# Fitting a nanobody to the strands of a zinicin-like metallopeptidase

How does a binder grip a surface where greasy side chains lie among charged ones, along strands whose backbones also offer hydrogen bonds? Covering nonpolar atoms is usually favorable, but a polar group taken from water needs a new partner. That was the problem posed by this site on a zinicin-like metallopeptidase from Pirellulales.

The target sequence, possibly one domain of the protein, was: MSVSLIVTKSIDRDYNETGDSISDADWIAFIESDSALALRTEPFEATAPDGGVIRMSVPPGQSEMALNDGTRIPFLALSRGELSMRYHPDMEDVSNLVRQKVAQIAHHFNALITSDAGDEFLEW

The starting nanobody was: QVQLVESGGGLVQAGDSLRLSCAASGRTFDLYTVAWFRQAPGKEREFVAAILLDYNATYYADSVRGRFTISKDNAKNTVNLRMNSLKSEDTAIYYCAASDEDGDSFSVDESGYAYWGQGTQVTVSS

Structure prediction before any mutation:
Amino acid sequence: MSVSLIVTKSIDRDYNETGDSISDADWIAFIESDSALALRTEPFEATAPDGGVIRMSVPPGQSEMALNDGTRIPFLALSRGELSMRYHPDMEDVSNLVRQKVAQIAHHFNALITSDAGDEFLEW
Amino acid sequence: QVQLVESGGGLVQAGDSLRLSCAASGRTFDLYTVAWFRQAPGKEREFVAAILLDYNATYYADSVRGRFTISKDNAKNTVNLRMNSLKSEDTAIYYCAASDEDGDSFSVDESGYAYWGQGTQVTVSS
Repeated sequence: MSVSLIVTKSIDRDYNETGDSISDADWIAFIESDSALALRTEPFEATAPDGGVIRMSVPPGQSEMALNDGTRIPFLALSRGELSMRYHPDMEDVSNLVRQKVAQIAHHFNALITSDAGDEFLEW
Repeated sequence: QVQLVESGGGLVQAGDSLRLSCAASGRTFDLYTVAWFRQAPGKEREFVAAILLDYNATYYADSVRGRFTISKDNAKNTVNLRMNSLKSEDTAIYYCAASDEDGDSFSVDESGYAYWGQGTQVTVSS
């Protein structure tokens, strides 16, 4: 489907499910403190074949990030003490704003960055 | 080209649970929406559930809401359909479908999806 970028406080994700976690409250507080970030609380809308409006539920802890051009993108989502989002190859560029924000967040939570394509931690 | 492969179908008793998985093979990392459809014998294929991968946002047909759960499994890079409290009317071939159109919307119509799996049979006996 896609490769995920993961921010986690658990060093050994394969063998230890009881590691440290990022709390819901701390995640919400961080989002509220950063003007580029917001929690996504509104459902998504789609058009049914009959022209009516269908609404999709968004789980708690899903965020969005505002880019410099004013567009908003899906960003890290908290689930079971870990943050995740789609990994995009452009994040390999140190000047990428999304990469920089993820690095800031990982540093803030004293967390590690990895992807679900491998076991290596990223040094961002 | 993207190939979708469903797994996890089988024969179960009414009231049982079953978990279907959908995996993508090929050279794509740009799937944005995944849905499950199903087709019972003699009926048209119908929408079951969808997920927007970038938001984990989900939607369910009324007939399955509260019993079925669609989810993304990051570790296995699959989209799963967990089916609880199965009924005989859930008997069908279940199809995974996906869209590579970037966006924050989905479709309950088959025409919204460019990629389709071969289907997996689920049979619920009473």

Nothing here was measured: the structures were predicted, and every judgment about binding was drawn from them. Each variant was built on, and compared with, the best design so far, which we will call the reference. Residues are numbered sequentially along each chain, not by an antibody scheme, and every mutation was in the nanobody.

## E110→D

Shortening this CDR3 glutamate to aspartate left predicted affinity about where it was. Neither residue made a lasting contact with the target, and the negative charge was preserved, so the interface had little to respond to. The starting design remained the reference.

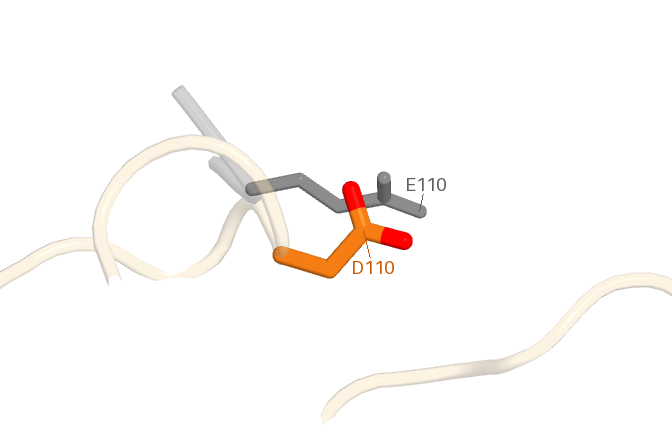
E110→D is shown with the old side chain gray and the new one orange; target residues, blue in the close-ups, were too distant to draw here. In every panel, a dashed line is a polar contact in that particular model; the text follows the consensus of the predictions, so the two can differ.

## F29→L

With F29→L in CDR1, the nanobody was about as likely to bind, by the model. Like phenylalanine, leucine rested against target V3 and made a backbone hydrogen bond to target R86, so neither job seemed to require a ring. Elsewhere, binder Y55 lost contact with target E64. The mutation was not kept.

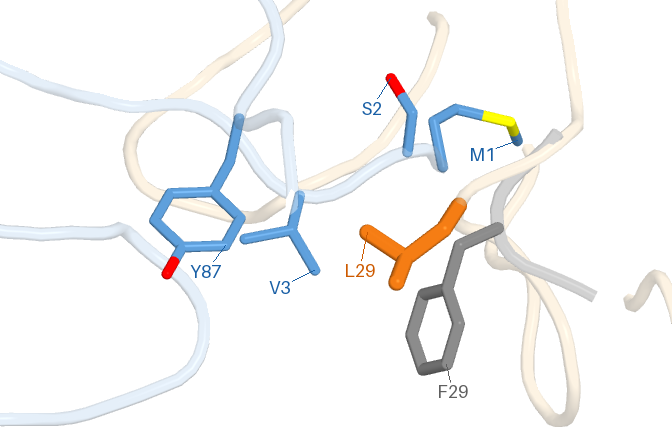
F29→L is shown with target M1, S2, V3 and Y87.

## L52→V

The CDR2 mutation L52→V was predicted to diminish binding. Leucine had lain against target F44 and M56, a hydrophobic pair on the strands. Valine held no consistent contact, and the nanobody took a different pose. A side chain one carbon shorter probably could not reach that patch, and leucine stayed.

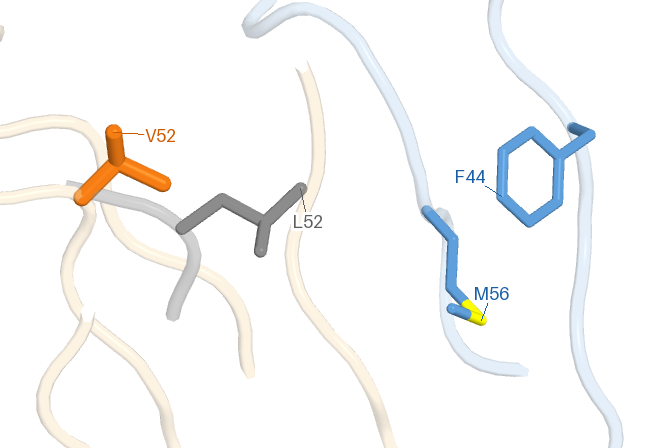
L52→V appears beside target F44 and M56.

## Y32→R

Putting arginine at CDR1 position 32 made little difference to predicted affinity. Tyrosine had leaned on target R86, whereas arginine brought a like charge close to it. Binder T28 and L53 gained contacts with R86, and Y55 gained a hydrogen bond to target E64, while binder N56 and T58 let go of target P59 and S57. These changes may have offset one another. The reference stood.

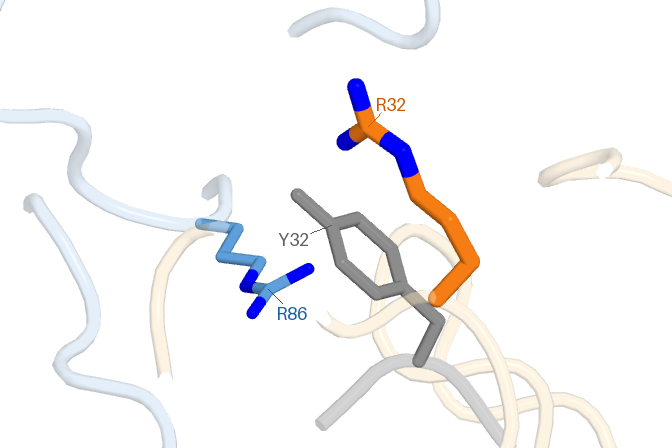
Y32→R is drawn with target R86.

## Y32→L and Y55→R

When Y32→L in CDR1 was paired with Y55→R in CDR2, predicted affinity fell sharply. In the reference, Y32 met target R86, and Y55 covered target F44, E64 and P74. The variant could not be placed reliably, leaving no new contacts to interpret. Losing the ring at 55 was a plausible cause, but neither mutation was tried alone, and both were dropped.

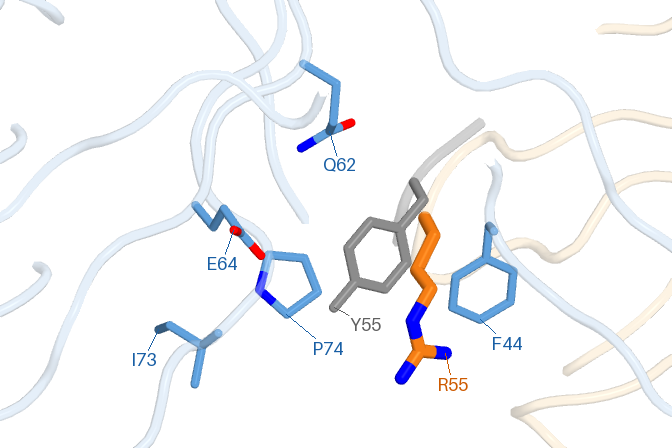
Y55→R is shown among target F44, Q62, E64, I73 and P74.

## N56→E and D109→R

This pair made the nanobody less likely to bind, by the model. In CDR2, N56 had rested on target P59, and in CDR3, D109 had grazed target P49. Neither replacement settled against the target, and the backbone hydrogen bond between binder T58 and target S57 disappeared. Loosening of CDR2 may have contributed, although Y32→R had lost the same CDR2 contacts without a clear cost. The pair was discarded.

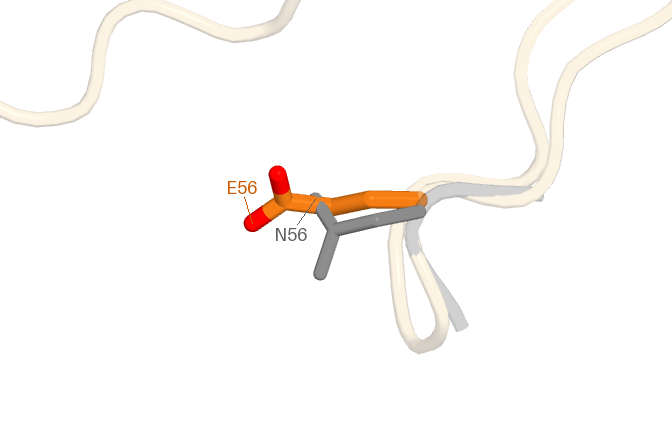
N56→E is shown with the old binder laid onto the new pose and no target residue near enough to draw.

## L53→N

Predicted affinity fell when CDR2 L53 became asparagine. Leucine had only brushed target M1 and R86, and asparagine brushed R86 alone. Binder L31 lost its backbone hydrogen bond to R86, although binder Y32 and Y55 gained interactions. These mixed changes did not clearly explain the result; leucine may have helped support the loop's shape. It was retained.

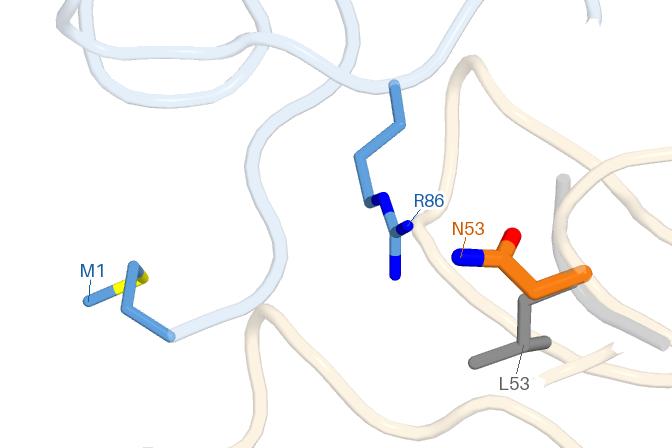
L53→N appears with target M1 and R86.

## L53→P

Proline at the same position was predicted to diminish binding greatly. Where leucine had made glancing contact with target M1 and R86, there was now no dependable pose. Proline restricts the backbone and lacks an amide hydrogen, so it may have distorted CDR2, again suggesting a structural role for L53. The reference was unchanged.

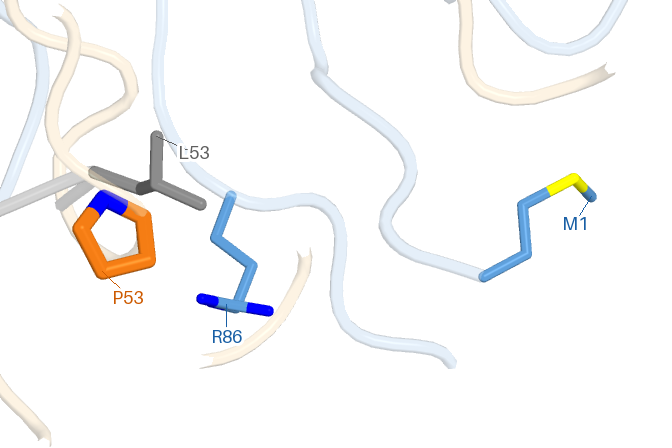
L53→P is drawn near target M1 and R86.

## A57→V

Enlarging CDR2 A57 to valine lowered predicted affinity. Valine kept alanine's contacts with target F44 and M56 and added P59, while CDR3 gained interactions with target R40 and A48. However, binder L52, Y55 and N56 lost their respective contacts with target M56, E64 and P59. The extra bulk seemed to displace its neighbors, so alanine stayed.

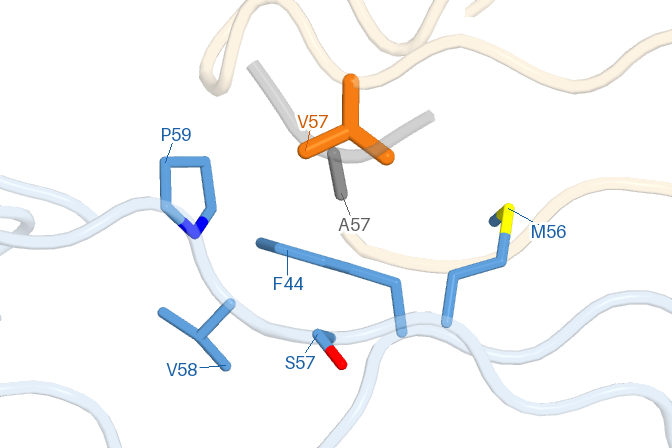
A57→V is shown with target F44, M56, S57, V58 and P59.

## D30→F and V34→R

These CDR1 mutations together left predicted affinity roughly level. Position 30 had no stable target contact before or after. V34 had gathered around target M1 with framework C22 and A24, and those contacts were lost, as was that of binder N56 with target P59. New interactions with target H88, E64 and F44 may have compensated, or the grip on M1 may have mattered little. Neither mutation was carried forward.

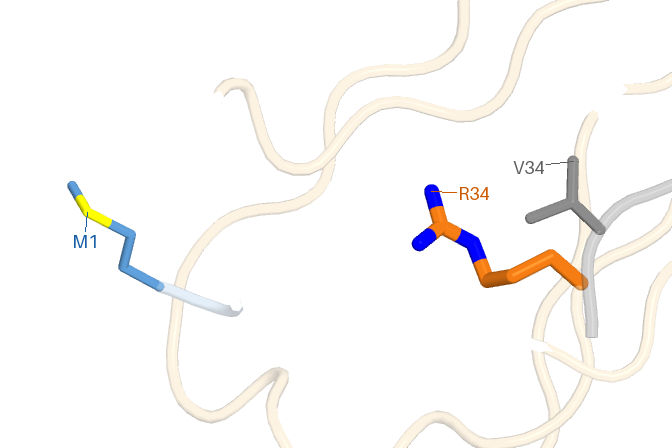
V34→R appears beside target M1.

## I51→S and Y55→T

Combining I51→S and Y55→T in CDR2 made the nanobody far less likely to bind, by the model. I51 had only skimmed target M56, whereas Y55 had lain across target F44, E64 and P74. No trustworthy pose emerged. The small polar replacements could have weakened both the loop's internal support and its binding face, but their effects could not be separated. Both were set aside.

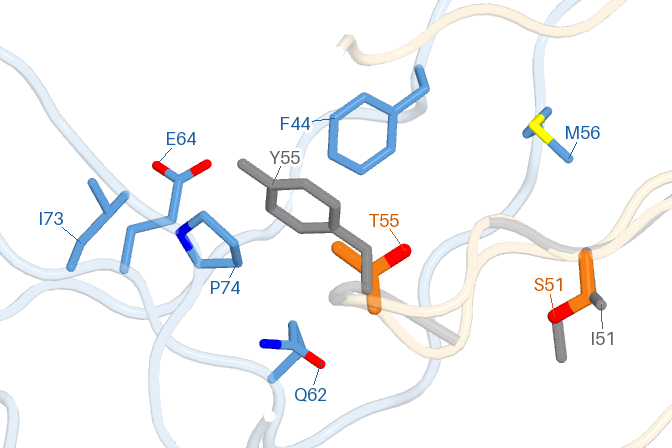
Y55→T and I51→S are shown with the variant laid onto the earlier design's pose, near target F44, M56, E64 and P74.

## Y55→W

With tryptophan at CDR2 position 55, predicted affinity rose. It preserved tyrosine's contacts with target F44, E64 and P74 and extended to R40, Q62 and I73. The broader indole ring probably covered this mixed surface more fully, since even charged and polar side chains have carbon stretches on which a ring can rest. This variant became the reference.

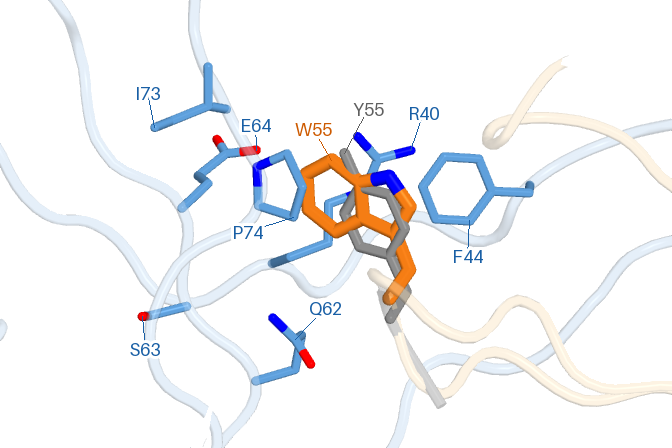
Y55→W is drawn among target R40, F44, Q62, E64, I73 and P74.

## T28→S and A57→V

Adding T28→S in CDR1 and A57→V in CDR2 sent predicted affinity steeply down. T28 had hydrogen-bonded to the backbone of target M1, which serine scarcely reached. Valine at 57 still met target F44 and M56 but lacked alanine's contact with target V58. A57→V had already been unfavorable alone, but with the reference now different, the larger drop could not be assigned to serine. Neither was kept.

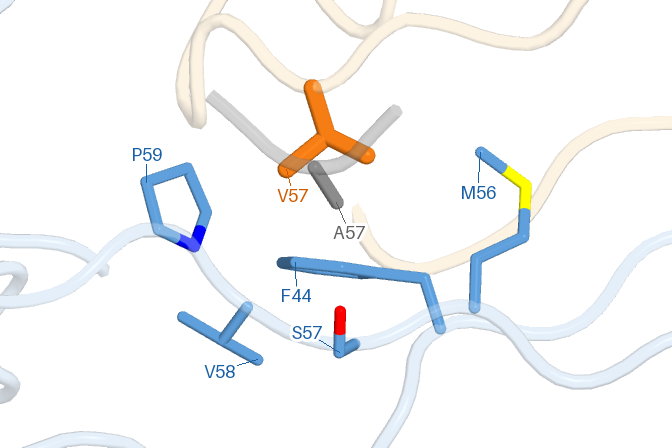
A57→V appears against target F44, M56, S57, V58 and P59.

## L31→I

Exchanging CDR1 L31 for its isomer was predicted neither to boost nor to diminish binding appreciably. Both residues hydrogen-bonded to target R86 through the backbone, which presumably made side-chain branching unimportant. Leucine remained.

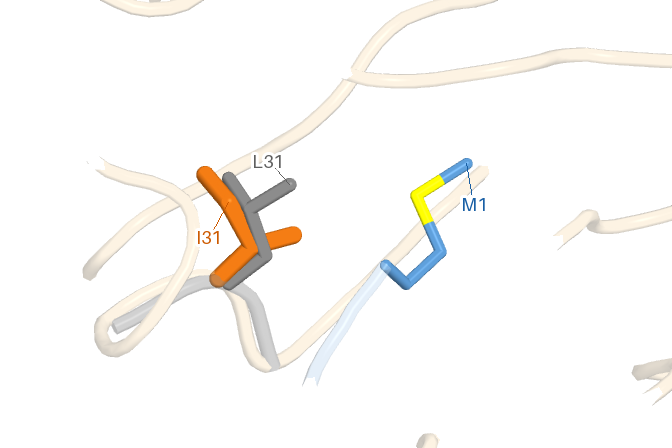
L31→I is shown with target M1.

## I51→T and W55→Q

The CDR2 pair I51→T and W55→Q brought a large fall in predicted affinity. In the reference, I51 lightly touched target M56, and W55 spread over the surface around target F44, I73 and P74. The variant's placement was too uncertain to read. Every variant lacking an aromatic residue at 55 had fared this way, which pointed toward the ring, though each carried a second mutation. The reference held.

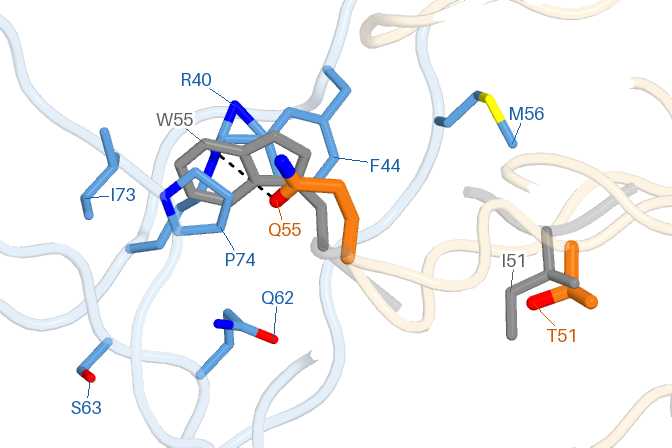
W55→Q and I51→T are drawn with target residues including R40, F44, M56, I73 and P74.

## D104→T and F106→V

Together, these CDR3 mutations were predicted to boost binding. T104 kept aspartate's contact with target F44, and V106 kept phenylalanine's contacts with target A46, I54 and M56. Each also formed a main-chain hydrogen bond with the backbone of target T47, while binder N77 and V108 gave up side contacts with target M1 and P49.

Threonine and valine branch at the beta carbon and favor extended backbones, so they may have helped CDR3 lie along the target strand. Neither could be credited alone, and both joined W55 in the new reference.

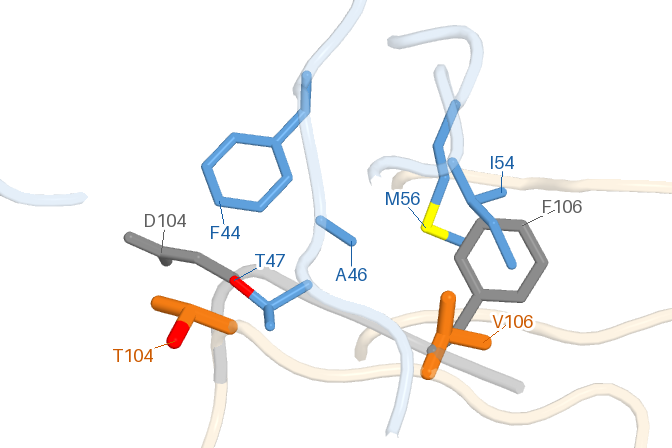
F106→V and D104→T are shown with target F44, A46, T47, I54 and M56.

## T58→V

By the model, T58→V in CDR2 made the nanobody more likely to bind. Threonine's backbone had hydrogen-bonded to that of target S57; valine preserved the bond and also nestled against S57. Replacing a hydroxyl with a methyl changes shape very little, but it may have made the side chain easier to take out of water. V58 was carried into the reference.

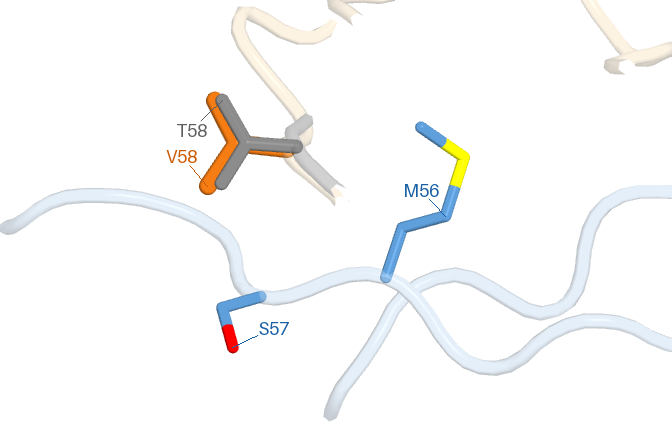
T58→V appears beside target M56 and S57.

## L53→A and D54→N

Predicted affinity dropped heavily with L53→A and D54→N in CDR2. L53 had made faint contact with target M1, S2 and R86, while D54 had sat against target P74 and R86, forming a salt bridge with the latter. The variant yielded no reliable pose. Neutral asparagine cannot supply that charge pairing, but other replacements of L53 had been unfavorable alone, so either mutation could have been responsible. Both were rejected.

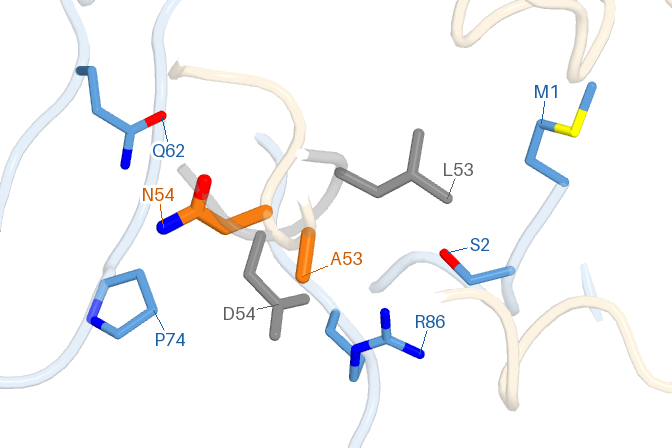
D54→N and L53→A are shown with the variant laid onto the earlier design's pose, near target M1, S2, Q62, P74 and R86.

## The design with Y55→W, D104→T, F106→V and T58→V

The best design carried these four mutations. Its predicted affinity was far above that of the starting nanobody, and its interface was modelled with confidence.

Its sequence was: QVQLVESGGGLVQAGDSLRLSCAASGRTFDLYTVAWFRQAPGKEREFVAAILLDWNAVYYADSVRGRFTISKDNAKNTVNLRMNSLKSEDTAIYYCAASDEDGTSVSVDESGYAYWGQGTQVTVSS

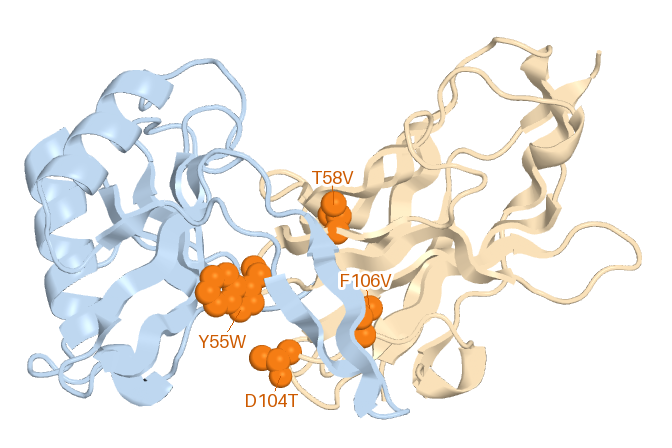
The whole final complex is shown with the target pale blue, the binder pale orange and the side chains that differ from the start as orange spheres.

So what did this target want? The predictions favored hydrophobic cover around target F44 and M56, supplied largely by CDR2: a broad aromatic at binder position 55, best as tryptophan, the reach of leucine at 52, and a small alanine at 57. They also favored keeping L53, despite its slight contact. Binder D54 offered a negative charge to target R86, though its contribution was never isolated.

Along the strands, the predictions favored backbone pairing by beta-branched residues, with binder V58 against target S57, and binder T104 and V106, as a pair, against target T47. Several CDR1 substitutions and the conservative change at 110 were tolerated without benefit. The predictions argued against shortening 52, putting asparagine or proline at 53, enlarging 57 and, on the evidence of paired mutations, giving up the aromatic ring at 55.